A minibinder against a loop and helix of PyrR

The binder covers a patch where an extended loop lies beside the end of a helix, with nonpolar side chains set among acidic ones. This surface belongs to PyrR, the bifunctional pyr operon transcriptional regulator/uracil phosphoribosyltransferase of a Verrucomicrobiota bacterium. Nothing here has been tested in the laboratory: structures and binding outcomes alike are a model's predictions.

The target sequence is: MDEHTTPPTPDEIEAAIGNLVEDIANRHNQTESLAIIGIANGGIALAQSLRKRIGEKLGCKIPTGSVDIAFHRDDIARNPIPKISSPTDIPVEVDGADIILVDDVIYTGRSVRAAINELFDIGRPNRIELAVLYDRGGRKLPMRPDYCAFVRKHTDDHQVEITLDPENPQNHAITVS

The 63-residue starting binder is: QPSIAVYRMIALIGEVARNDYGRREVFRRYIAFREAAGSPFERYILYYLYKLLMRILRRREEQ

The two are predicted to dock like this:
Amino acid sequence: MDEHTTPPTPDEIEAAIGNLVEDIANRHNQTESLAIIGIANGGIALAQSLRKRIGEKLGCKIPTGSVDIAFHRDDIARNPIPKISSPTDIPVEVDGADIILVDDVIYTGRSVRAAINELFDIGRPNRIELAVLYDRGGRKLPMRPDYCAFVRKHTDDHQVEITLDPENPQNHAITVS
Amino acid sequence: QPSIAVYRMIALIGEVARNDYGRREVFRRYIAFREAAGSPFERYILYYLYKLLMRILRRREEQ
């Protein structure tokens, strides 16, 4: 009851990020080529936190980058001129890599599909997995995250917004409006 | 005007078209040029050129 009517607290969000780190690190402790790519903009902060903390657990530096799919976002019809944010920047050897795509929220799956297309434009990964903090439901494509912290179903007229602050974790927030 | 990094990346397109380089060498050169880039706009251009090069290499491998 309370988890459907009460948003996660900052402490719960931080613990959930820690669980994502542990799950990914455990599954990839023998992976020769692992990279972490954030889907802009919502996935960038989470991807940076995961990359740093997974790298610490595995004892290596994990390559990272970001994908901007602004013209393919779910809300382009309502906001036809999206704000310029983070241009795509993938300084990662994609060929043969295991890639963790990271977003804060999964909704329709269209942003994930666009990010996958971008990766295949520059290489042939061995595997792509998806990590998200929040699954709000509402899929229009047959996709699910491989790693997911929170599952809360909302109707399409709700908006989920996530704020992550790695330097001040007490500022983490998930809001539904 | 494009920086030296952008000019060098454009020159690499010609070298790749002549079969001078494989995918790993193109990646290594892209990284070096990216690190030398003077602005976010130059990094965006370099990424776009890199994507073009990878498409060229993919088509050659399919033949």

The binder's second helix follows the loop, where R23, R24 and R34 form salt bridges with target D95, E93 and D89, respectively, and F27 lies across target P91, V92 and E93. From the third helix, Y47, Y50, K51 and M54 surround target I122. Each step modifies the parent, meaning the best design so far.

The first step, Y30->D with E62->G, scores far below the parent. The original residues only graze the target, Y30 at target D89 and I90, and E62 at target R124. The variant cannot be placed reliably; repulsion between the new aspartate and target D89 is plausible, but inseparable from the glycine's effect.

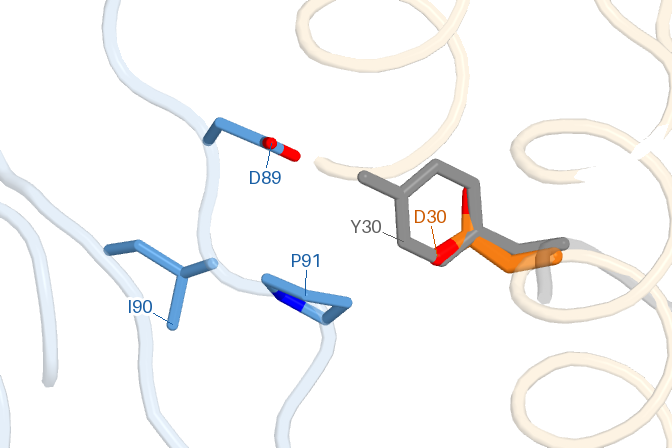
Y30->D is overlaid on the parent's pose near target D89, I90 and P91, with the old side chain gray, the new one orange and target residues blue. Here and below, any dashes link polar atoms that lie close in one sampled model; a bond that most other predictions lack is treated as absent in the text.

Y44->A with E62->I is disfavored by the calculation. Binder Y44 and E62 make only marginal contact with target P87 and R124, and the variant's position is uncertain, so the contacts explain little.

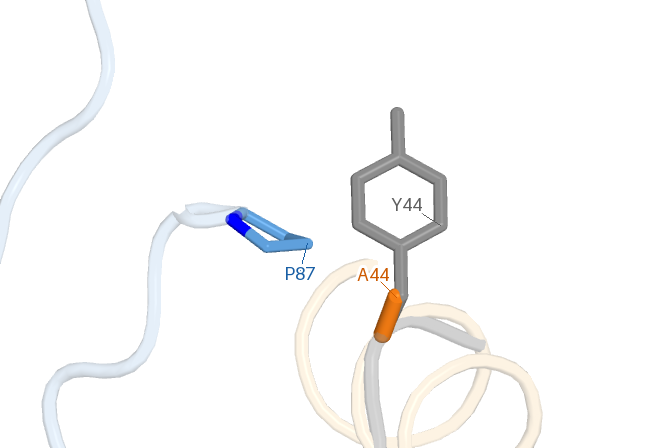
Y44->A is overlaid on the parent's pose beside target P87.

R34->N with E62->P is much less likely to bind, by the model. No dependable pose emerges. Asparagine cannot keep the arginine's salt bridge to target D89, and proline may disturb the end of the binder's helix; either could contribute.

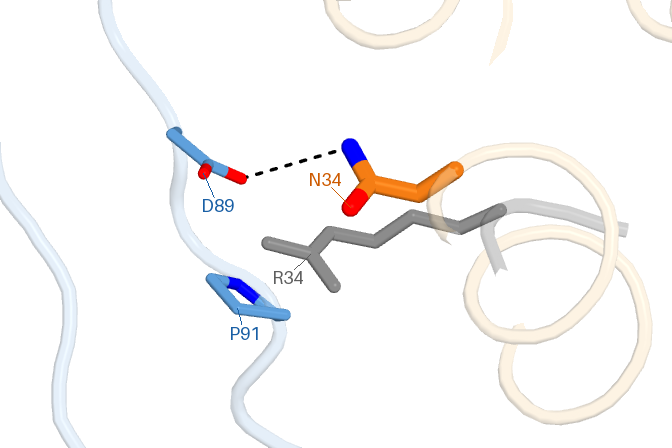
R34->N is shown with target D89 and P91.

Together, R23->K, R34->H and R59->A score below the parent. Binder R59 has no stable contact, but the other two arginines pair with target D95 and D89. Altering both pairs may be costly, though the variant has no trustworthy pose to confirm this.

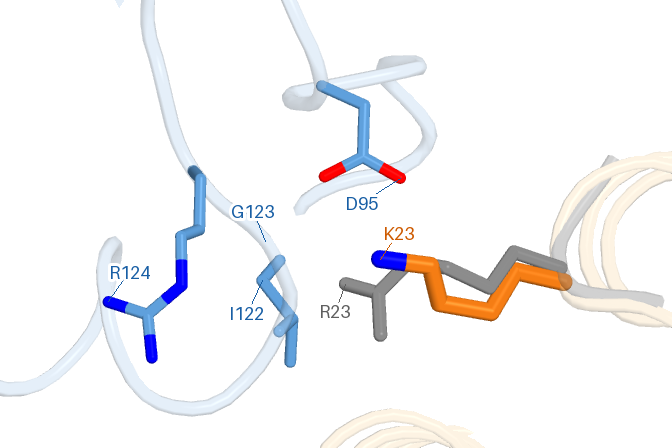
R23->K is overlaid on the parent's pose near target D95 and I122 to R124.

I31->L with R34->H is favored by the calculation and becomes the parent. Leucine touches target P91 less than isoleucine does, while histidine trades the salt bridge to target D89 for a hydrogen bond and rests against both D89 and P91. Binder Y30 also settles onto target I90 and P91. The pair may let the loop fit more closely, although neither substitution is tested alone.

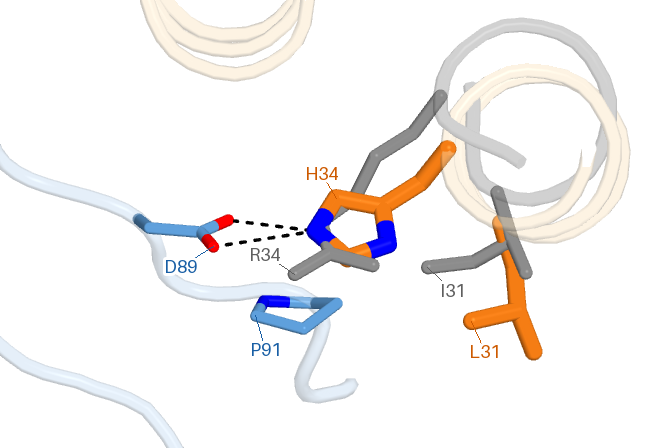
I31->L and R34->H appear beside target D89 and P91.

Q1->G with R23->N scores below this new parent. Binder position 1 has no lasting contact in either form, whereas position 23 goes from a salt bridge with target D95 to a hydrogen bond. The lost charge is the likelier cause.

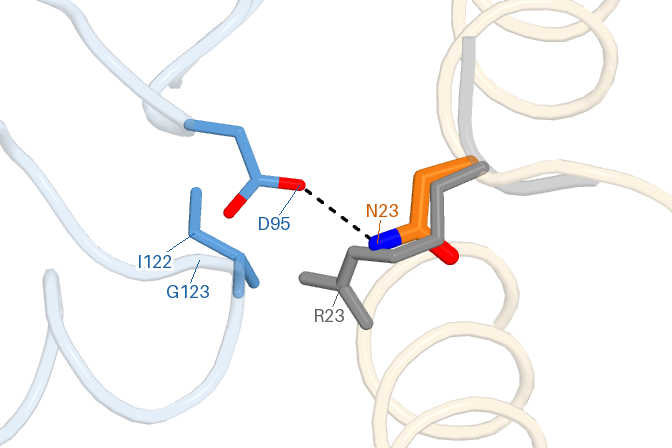
R23->N is shown with target D95, I122 and G123.

The calculation strongly disfavors Y50->R. Tyrosine lies against target I122; arginine instead forms salt bridges with target E118 and D121. The binder shifts, its F27 losing target P91 and its Y30 losing target I90 and P91. The new charge pairs apparently cannot repay the lost nonpolar packing.

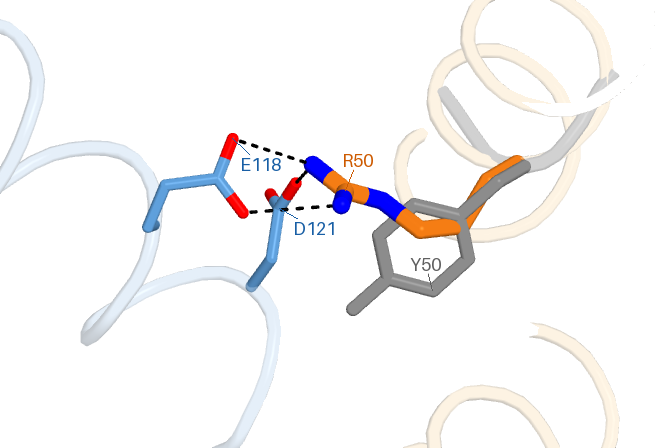
Y50->R appears near target E118 and D121, with the parent overlaid on the new pose.

Y30->F makes the design less likely to bind, by the model. The ring keeps target P91 but loses I90, suggesting that the hydroxyl helps seat it on the loop. A new hydrogen bond from binder R58 to the backbone of target D121 does not compensate.

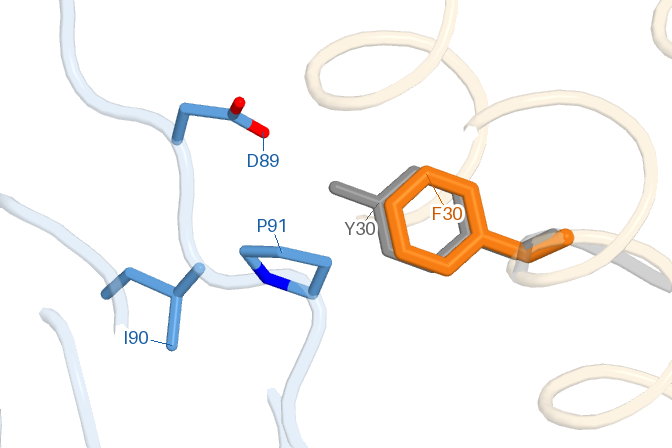
Y30->F is shown against target D89, I90 and P91.

The step combining F33->Y, Y50->R and M54->I scores far below the parent. Binder F33 has no regular partner, but Y50 and M54 both cover target I122. The model finds no convincing placement, and the result is consistent with the earlier cost of Y50->R alone.

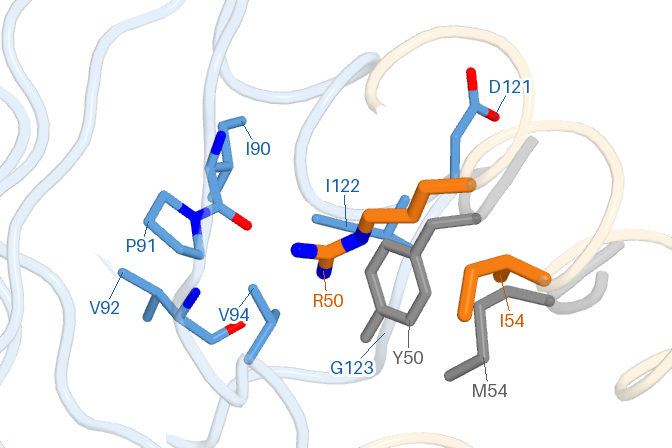
Y50->R and M54->I are overlaid on the parent's pose near target I90 to V92 and D121 to G123.

R43->N with Y44->F is heavily disfavored by the calculation. In the parent, R43 leans on target D89 and Y44 on target P87. Losing the long cationic side chain or the hydroxyl could matter, but the variant's pose is too uncertain to say which.

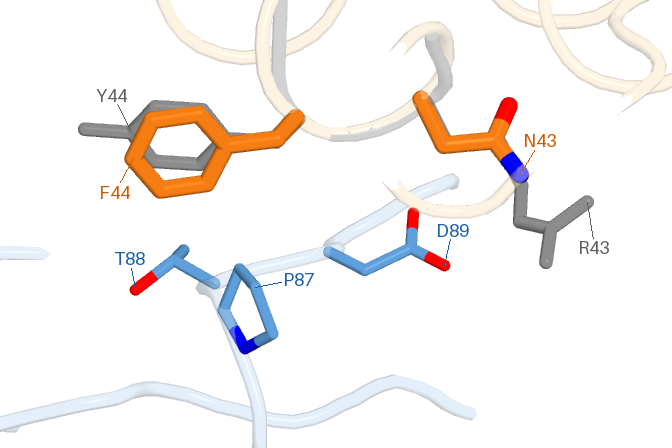
R43->N and Y44->F are overlaid on the parent's pose beside target P87, T88 and D89.

R58->Q scores about level with the parent, which is retained. Arginine only brushes target F120, and glutamine is similarly peripheral to target F120, D121 and R124, so the charge seems dispensable here.

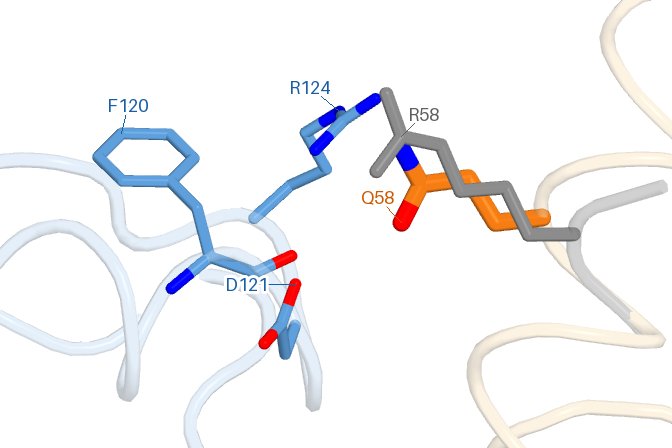
R58->Q is shown with target F120, D121 and R124.

With F27->M, the design is less likely to bind, by the model. Where the ring spans target P91, V92 and E93, methionine holds only E93. Binder R24 also loses its salt bridge to that residue, and new contacts from binder L31 and R58 do not make up the difference.

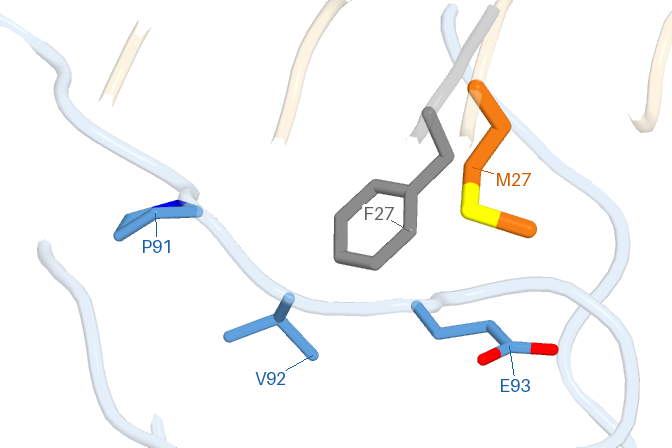
F27->M appears against target P91, V92 and E93.

F27->L scores below the parent. Leucine likewise retains only target E93, while binder L31 moves onto target P91. Both replacements are nonpolar, so the broad aromatic face is probably what suits this stretch of loop.

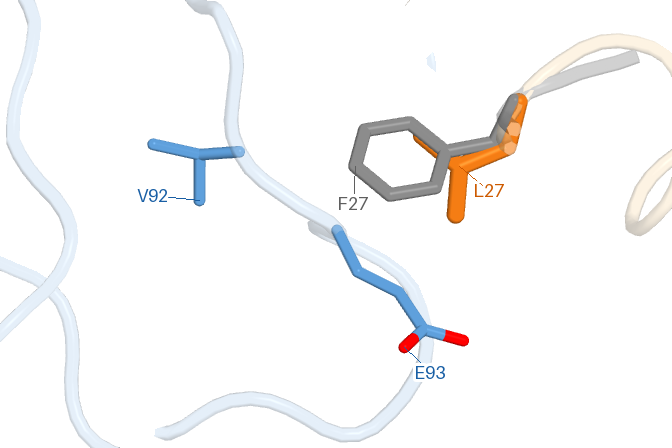
F27->L appears beside target V92 and E93, with the parent overlaid on the new pose.

L31->A, R43->N and R58->N together are strongly disfavored by the calculation. Alanine no longer reaches target P91, and position 58 stays peripheral. Binder N43 and H34 fail to keep the packing against target D89, although binder Y30 and Y47 gain contacts there. R43->N has now accompanied two large losses, which implicates it without isolating it.

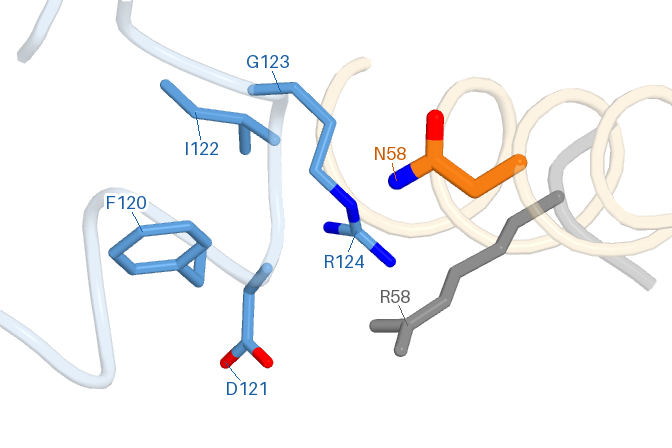
R58->N is shown near target F120 to R124.

G22->T scores above the parent and is carried forward. Neither residue at this binder loop position makes a persistent target contact. Binder R58 gains a hydrogen bond to the backbone of target D121, but that bond also occurs in disfavored variants. Threonine may instead help by restricting a flexible loop.

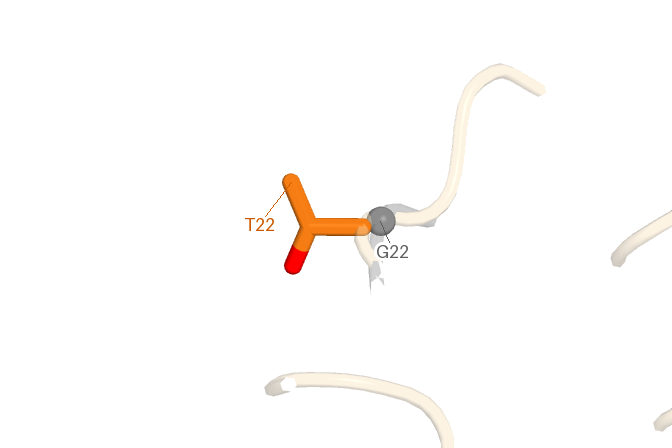
G22->T is shown with no target residue close enough to draw.

E42->D, Y48->L and L53->A make the design more likely to bind, by the model, and all are kept. These third-helix positions do not engage the target before or after, though binder Y44 gains contact with target T88. The benefit is presumably indirect and cannot be assigned to one substitution.

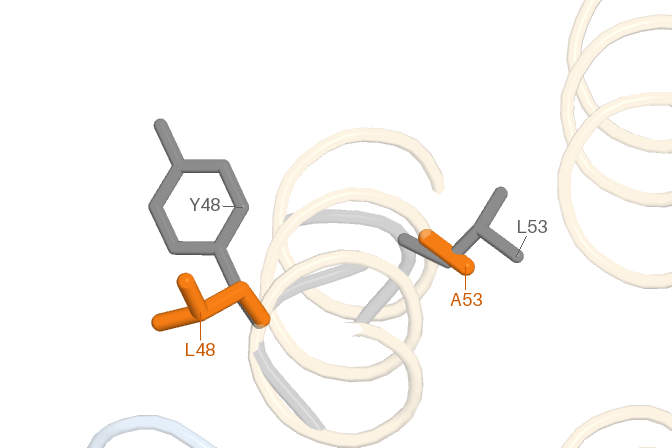
Y48->L and L53->A are shown with no target residue close enough to draw.

The best design carries G22->T, I31->L, R34->H, E42->D, Y48->L and L53->A. It scores far above the start, and its interface is predicted with confidence.

Its sequence is: QPSIAVYRMIALIGEVARNDYTRREVFRRYLAFHEAAGSPFDRYILYLLYKLAMRILRRREEQ

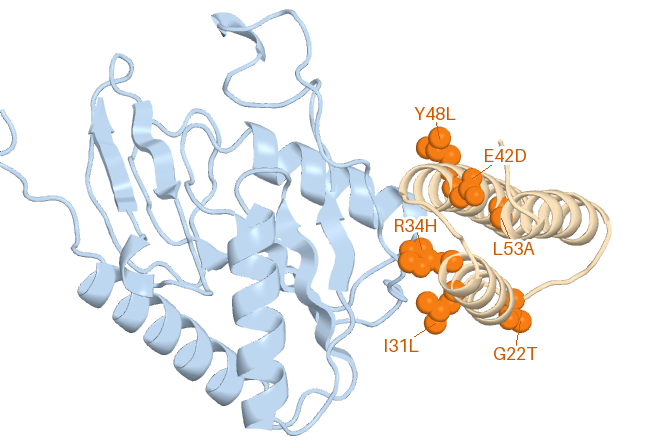
The final complex shows the target in pale blue, the binder in pale orange and side chains that differ from the start as orange spheres.

Against this target, the predictions favor aromatic side chains along the loop: binder F27 across target P91 to E93, Y30 on target I90 and P91 with a hydrogen bond to the I90 backbone, H34 at target D89 and P91, and Y44 on target P87 and T88. Target I122 is best covered by large side chains with nonpolar surface, here binder Y47, Y50 and M54. Around this core, the favored design pairs binder R23, R24, R43 and K51 with target D95, E93, D89 and E118, respectively, while binder position 58 tolerates glutamine. The predictions argue against replacing the binder's F27 ring with an aliphatic chain, removing its Y30 hydroxyl, or trading its Y50 packing for salt bridges, and, less certainly, against shortening its R23 or R43 to a neutral side chain.